# Designing a nanobody against a C-type lysozyme inhibitor domain

The target is a C-type lysozyme inhibitor domain-containing protein from Thiolapillus brandeum.

Target sequence: MIRKGLPILALAALMGGCSAMPPARQIHYRCDNDYPLRVELDGQQARIHLHDRTLVLPRRPDMKGERYVSDDRQQLFLRKGDQAVLAVSAGHGILRCTEVP

Starting nanobody, numbered sequentially along the chain: QVQLVETGGGLVQAGGSLRLSCAASGNIFGIIEMGWYRQAPGKQRELVAAIYPNGLTNYADSVQGRFTISRDNAKNAVYLQMNSLTPEDTAVYFCNALQLRGRGSGRIYDYWGQGTQVTVSS

This is the structural model for those sequences.
């Protein structure tokens, strides 16, 4: 008994969107207890790379400083000059951060 | 629970100054932002000034250079020094605190004072 095999070709999932994101500005921080933080800023949001996940926080442009807050207000990233604060509910707590080269 | 007690509001002539105080009490561990909001009649409440654990401060454009937020860690209090007041600063001013706490849940909680009226006459 012979079964006809079809070639298995996985269709590559295309990323949505017709344009690439603009190059994000990358900033490295050293935070409390020497916790390293890598942040990408594109003018609309902050991408914050933690050991276990990446946070994507929209910018809230209602003040002079850079304030990035999740819609449920459970994640907050504030930066000014070379200093920042990250507050994340559920596990990360408050990190006080200084930019590093 | 965090309790916020505001003082220092009142009536002042244009060009004058006031200093608002907000004392925090109760379980104050984990406060990540303290600040002042204001609400004028017929307007939405707006953030005026904020202070963070690392000493960063942030101000609304309309008050930059006239208002100064500061903190006294020994008293768990924040102050808003308001100089060069104009009638457009007339509002109820609210103290606000954000607290990260919850040994199991890890949530950010929002606390408000009752508000204090500031009235600036021309």
């Amino acid at each position: 008994m012979i079964r006809k095999g079809l070639p298995i070709l996985a269709l590559a999932a295309l990323m949505g969107g017709c344009s690439a994101m603009p190059p994000a500005r990358q900033i490295h921080y050293r935070c409390d207890n020497d916790y390293p933080l890598r942040v990408e800023l594109d003018g609309q949001q902050a991408r914050i790379h933690l050991h276990d996940r990446t946070l994507v926080l929209p910018r809230r442009p209602d003040m002079k400083g850079e304030r990035y807050v999740s819609d449920d207000r459970q994640q907050l990233f504030l930066r000014k000059g070379d200093q920042a604060v990250l507050a994340v509910s559920a596990g990360h707590g408050i990190l006080r951060c200084t930019e590093v080269p | 629970q965090v309790q916020l007690v505001e003082t220092g509001g009142g009536l002042v002539q244009a060009g004058g100054s006031l200093r608002l105080s907000c004392a925090a009490s109760g379980n104050i561990f984990g406060i990540i932002e303290m600040g002042w909001y204001r609400q004028a009649p017929g307007k939405q409440r707006e953030l005026v000034a904020a202070i963070y654990p690392n000493g960063l401060t942030n101000y609304a454009d309309s008050v930059q250079g006239r208002f100064t937020i500061s903190r006294d860690n020994a008293k768990n209090a924040v102050y808003l020094q308001m100089n060069s007041l104009t009638p457009e600063d007339t509002a109820v001013y609210f103290c606000n605190a954000l607290q990260l706490r919850g040994r199991g849940s890890g949530r950010i909680y929002d606390y408000w004072g009752q508000g204090t009226q500031v009235t600036v006459s021309s």

Every structure and every effect on binding described here comes from computation, not from experiment.

## Step 1

What does Y52->K, in the nanobody's CDR2, do to the starting design, our first reference?

Result: It is predicted to diminish binding sharply. Y52 rests on L78 in a target strand, whereas the lysine variant has no reliable pose. A flexible, charged chain is probably a poor partner for leucine.

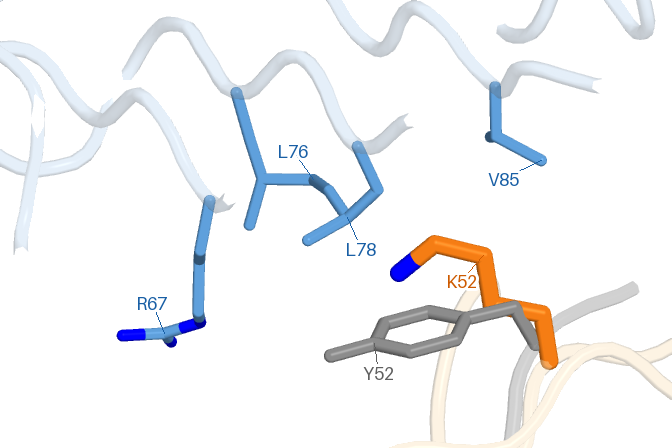
Y52->K overlaid on the reference pose, with the old side chain gray, the new one orange and target R67, L76, L78 and V85 blue. These views use one predicted model apiece and draw its polar contacts as dashes; the discussion ignores those that don't recur across predictions.

## Step 2

What about the opposite charge, Y52->D?

Result: This variant is predicted to bind worse, and its placement is also uncertain. Since either charge loses ground, the likely issue is removing the ring that covers target L78.

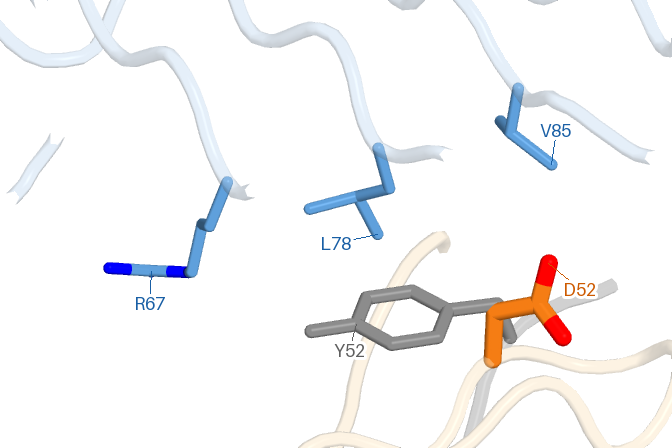
Y52->D with target R67, L78 and V85.

## Step 3

How do I32->W in CDR1, L56->E and T57->E in CDR2, and I108->Q in CDR3 fare together?

Result: The variant is much less likely to bind, by the model. In the reference, I32 lies against target A87 and I94, L56 meets K80 and Q83, and the backbones of T57 and I108 hydrogen-bond to K80 and Q74, respectively. No dependable pose remains, and no single substitution can be blamed.

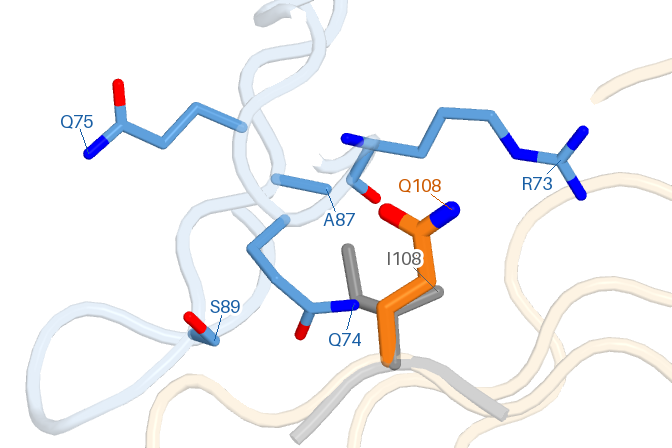
I108->Q overlaid on the reference pose, with target R73, Q74, Q75, A87 and S89.

## Step 4

Does I31->L in CDR1 make a difference?

Result: It is predicted to boost binding and joins the reference. Both isomers only graze target I94, so local contacts do not explain the gain. Elsewhere, framework L47 comes to lie against target R67, perhaps through a small shift in the pose.

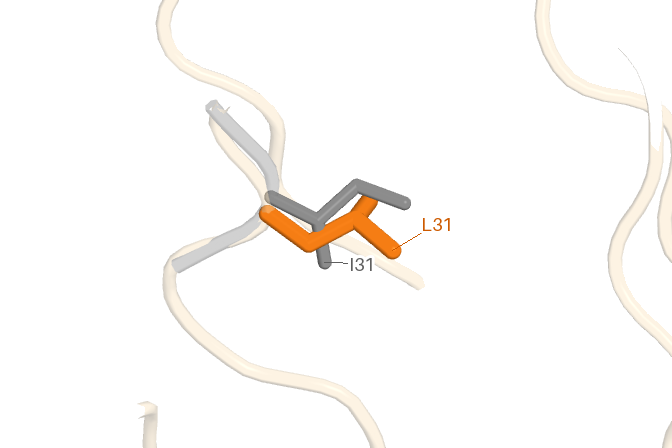
I31->L, with no target residue near enough to draw.

## Step 5

What happens with L98->W in CDR3?

Result: On this reference, it is predicted to be very damaging. L98 only brushes target R73 and L76, and the tryptophan variant finds no convincing pose. The large ring may be hard to accommodate with the surrounding loops as they stand.

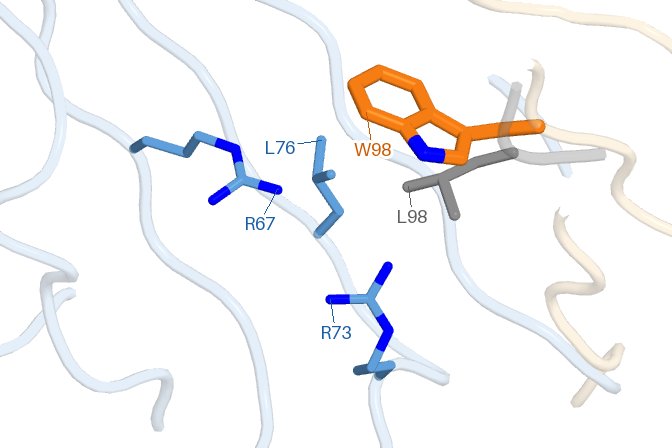
L98->W overlaid on the reference pose, with target R67, R73 and L76.

## Step 6

How does the model respond to L56->T in CDR2?

Result: The variant is predicted to bind far worse. L56 now lies across target L78, K80 and Q83, while threonine leaves the complex poorly defined. Leucine's longer nonpolar chain probably suits both L78 and the hydrocarbon stems of the polar residues.

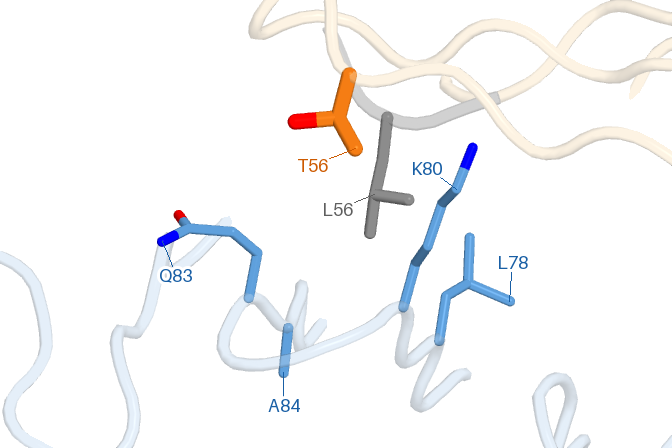
L56->T with target L78, K80, Q83 and A84.

## Step 7

What follows from E33->P in CDR1?

Result: It is predicted to diminish binding greatly, leaving no trustworthy pose. E33 forms a salt bridge with R67 on a target strand. Proline removes the charge and constrains the backbone, and either could matter.

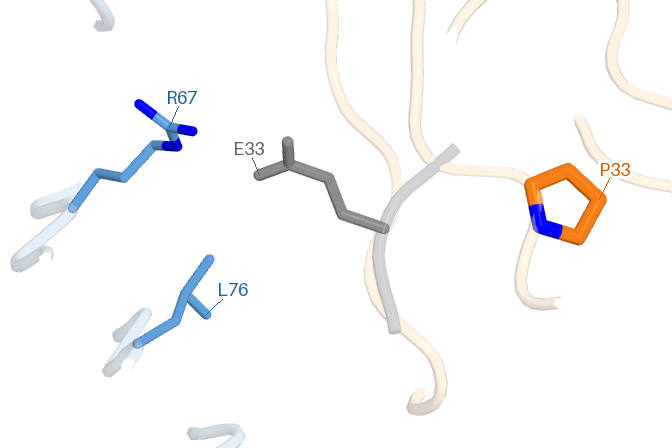
E33->P overlaid on the reference pose, with target R67 and L76.

## Step 8

What is the effect of G106->V in CDR3?

Result: This variant is far less likely to bind, by the model, and cannot be placed reliably. G106 makes a backbone-to-backbone hydrogen bond with A90 in a target loop. Valine branches right beside the main chain, which may disfavor the shape this bond requires.

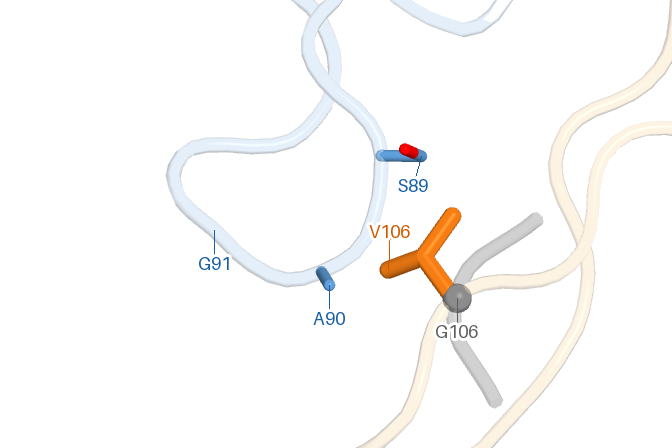
G106->V overlaid on the reference pose, with target S89, A90 and G91.

## Step 9

How about combining E33->Q, Y52->F, G106->R and I108->L, across the three CDRs?

Result: The set is predicted to be highly damaging. These positions engage target R67, L78, A90 and Q74, respectively, and the variant has no settled pose. Neutralizing E33 is a plausible cause, but its effect cannot be separated from the others.

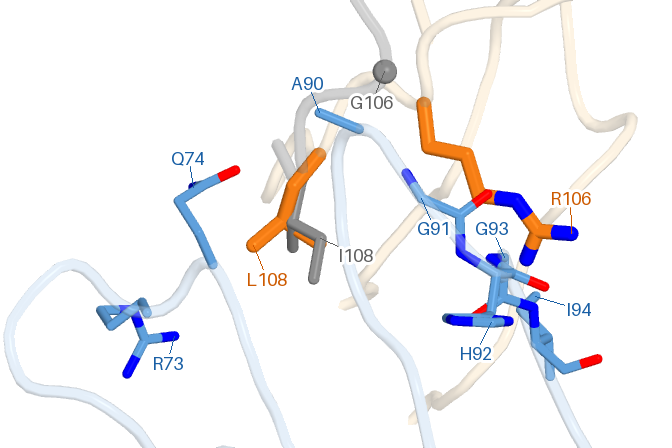
I108->L and G106->R overlaid on the reference pose, with target R73, Q74 and A90 through I94.

## Step 10

What does L100->Y do in CDR3?

Result: The variant is predicted to bind worse. L100 sits against target loop residues S89 and G93, and tyrosine keeps these while reaching V88 and I94. The contacts do not explain the loss, but they show that touching more need not help.

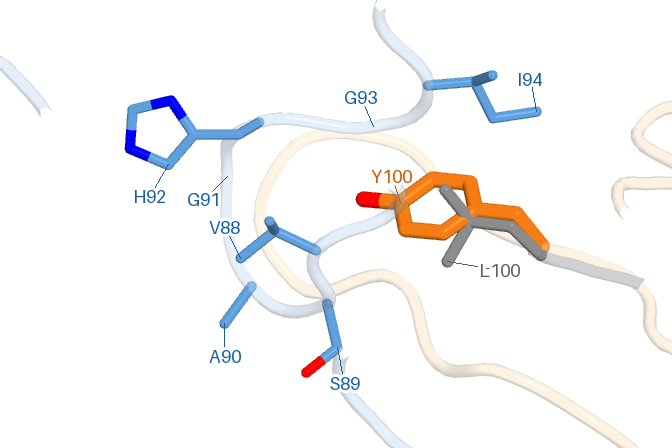
L100->Y with target V88 through I94.

## Step 11

What comes of shortening a CDR1 side chain with I32->V?

Result: It is predicted to be advantageous and is carried forward. Valine meets target A87 and I94 just as isoleucine does. With the partners unchanged, one can only infer that a smaller branched group fits this nonpolar patch more comfortably.

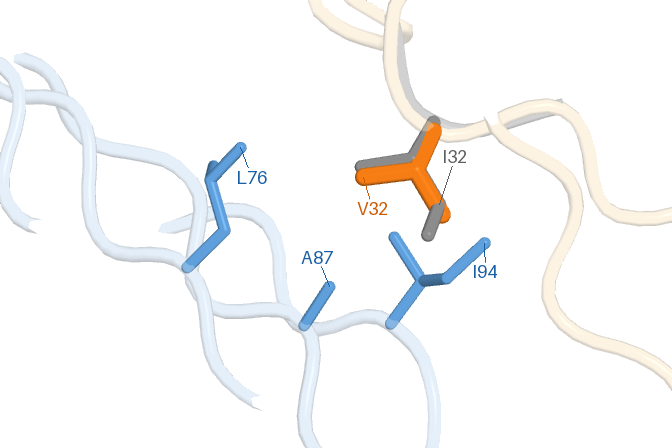
I32->V with target L76, A87 and I94.

## Step 12

Does M34->I, also in CDR1, matter?

Result: It is predicted to boost binding, so the reference takes it up. Neither residue contacts the target consistently. Neighboring E33 gains contact with target L76, while the nanobody's A50 leaves target M63. Position 34 usually faces a nanobody's core, so it may act by repositioning the loop.

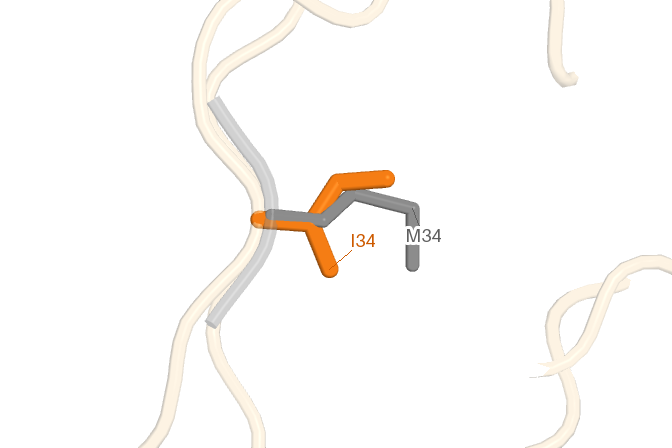
M34->I, with no target residue close enough to show.

## Step 13

What happens when N58->Q lengthens a CDR2 side chain?

Result: The variant is predicted to bind much worse. N58 nestles against target M63, G65 and L78 and hydrogen-bonds to the G65 backbone. Glutamine bonds to the backbone of target E66 instead and loses that packing.

Elsewhere, the nanobody's Y37 and L98 engage target R73, but E33 slips off target L76 and L56 off L78. The longer amide seems to disturb a close fit.

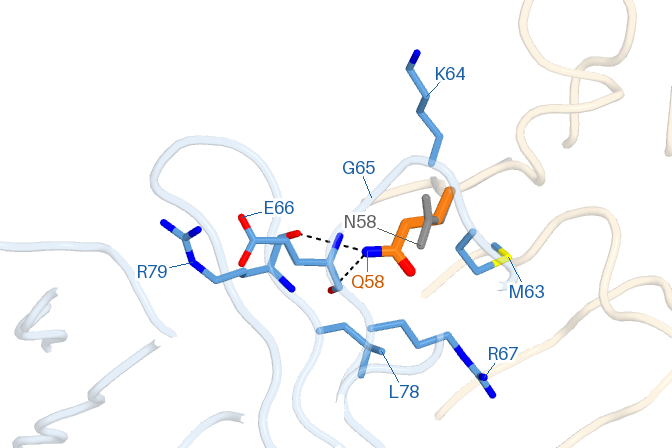
N58->Q with target M63 through R67, L78 and R79.

## Step 14

How do the CDR1 reversions L31->I and I34->M fare alongside R107->G and I108->F in CDR3?

Result: Together they are predicted to diminish binding severely. Contacts at 31 and 34 do not change. R107 only skims target Q74 and S89, whereas G107 bonds to Q74 through its backbone. F108 spreads over target R73, Q74, Q75 and A87 but loses the backbone bond I108 makes to Q74.

The bond between G106 and target A90 also disappears. Rearranging CDR3 may be costly, though undoing earlier gains could contribute too.

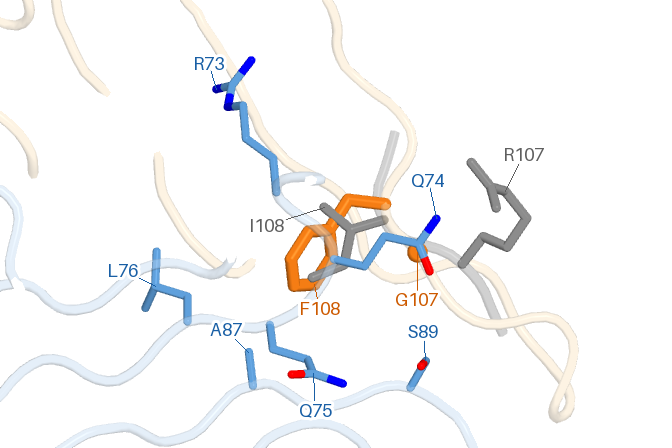
I108->F and R107->G with target R73 through L76, A87 and S89.

## Step 15

What does G106->R do by itself?

Result: It is predicted to be tolerated, with about the same outcome as the reference, which stays in place. Arginine preserves the backbone bond to target A90. Glycine is therefore not essential, and valine's problem may be its branching.

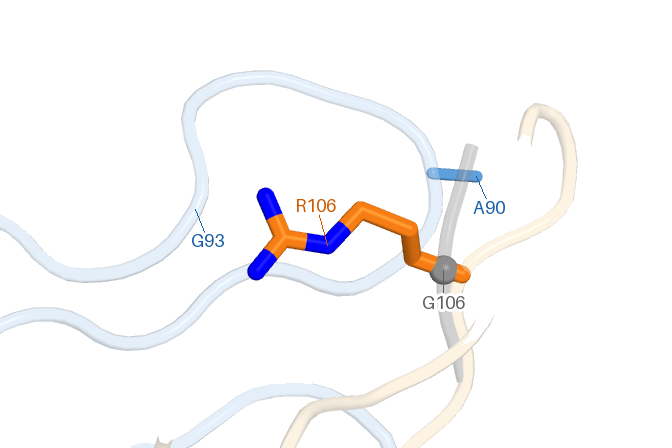
G106->R with target A90 and G93.

## Step 16

What if G30->N and L31->I in CDR1 accompany L98->W and G106->R in CDR3?

Result: The variant is more likely to bind, by the model, and becomes the reference. Positions 30 and 31 still only graze target I94. W98 lies against target V69, R73 and L76, where leucine made little contact. R106 merely brushes target S89 and A90, and S105 takes over the backbone bond to A90.

Y52 gains target L76 as E33 loses it, and L100 loses a contact with target I94. L98->W was predicted to be very damaging in step 5, so its effect appears to depend on context, which here also includes V32 and I34. No one substitution can take the credit.

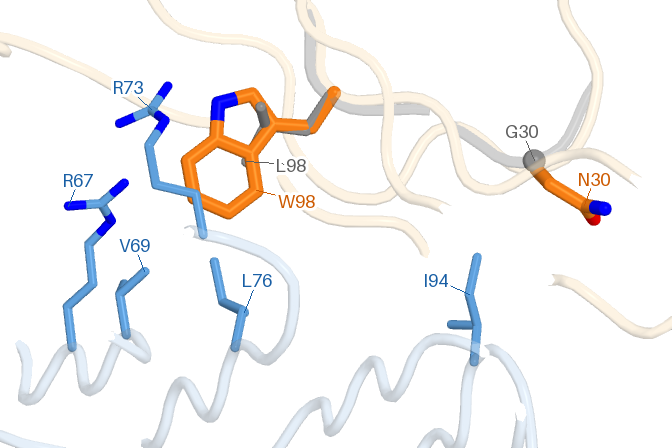
L98->W and G30->N with target R67, V69, R73, L76 and I94.

## Step 17

What is the effect of L56->A in CDR2?

Result: It is predicted to be very damaging and is not kept. Leucine covers target L78, K80 and Q83, while alanine hardly reaches L78. The hydrogen bonds from N54 to the target's A84 backbone and from S105 to target A90 also vanish. As with threonine, a shorter side chain seems unable to support the interface.

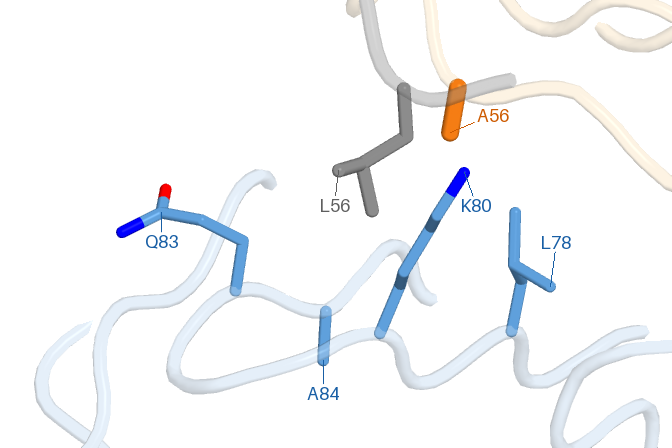
L56->A with target L78, K80, Q83 and A84.

## The final design

The best design is the one from step 16, which has a confidently modelled interface and is predicted to bind far better than the start. It carries G30->N, I32->V, M34->I, L98->W and G106->R, with position 31 back to isoleucine.

Final sequence: QVQLVETGGGLVQAGGSLRLSCAASGNIFNIVEIGWYRQAPGKQRELVAAIYPNGLTNYADSVQGRFTISRDNAKNAVYLQMNSLTPEDTAVYFCNAWQLRGRGSRRIYDYWGQGTQVTVSS

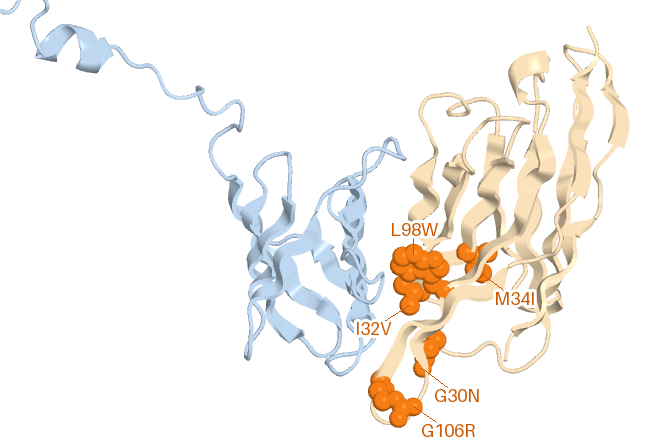
The final complex, with the target pale blue, the nanobody pale orange and side chains that differ from the start as orange spheres.

## What this target wants from a binder

The predictions favor nonpolar cover for the target's strands: aromatic Y52 on target L76 and L78, leucine at 56 across L78, K80 and Q83, and compact V32 on A87 and I94. They also favor isoleucine at 34, behind the interface, and leucine over tyrosine at 100. Tryptophan at 98 suits target V69, R73 and L76 only in the final combination, among those tried.

Around this packing, the modelled interface pairs acidic E33 and D110 with target R67 and R73, though D110 was never varied. The short amides of N54 and N58 bond to the target backbone at A84 and G65. The nanobody's own backbone at 57, 59, 105 and 108 holds target K80, K64, A90 and Q74, respectively.

The predictions argue against charge at 52, shorter side chains at 56, glutamine at 58, proline at 33 and valine at 106. They favor keeping a close fit and its hydrogen bonds over simply adding contacts.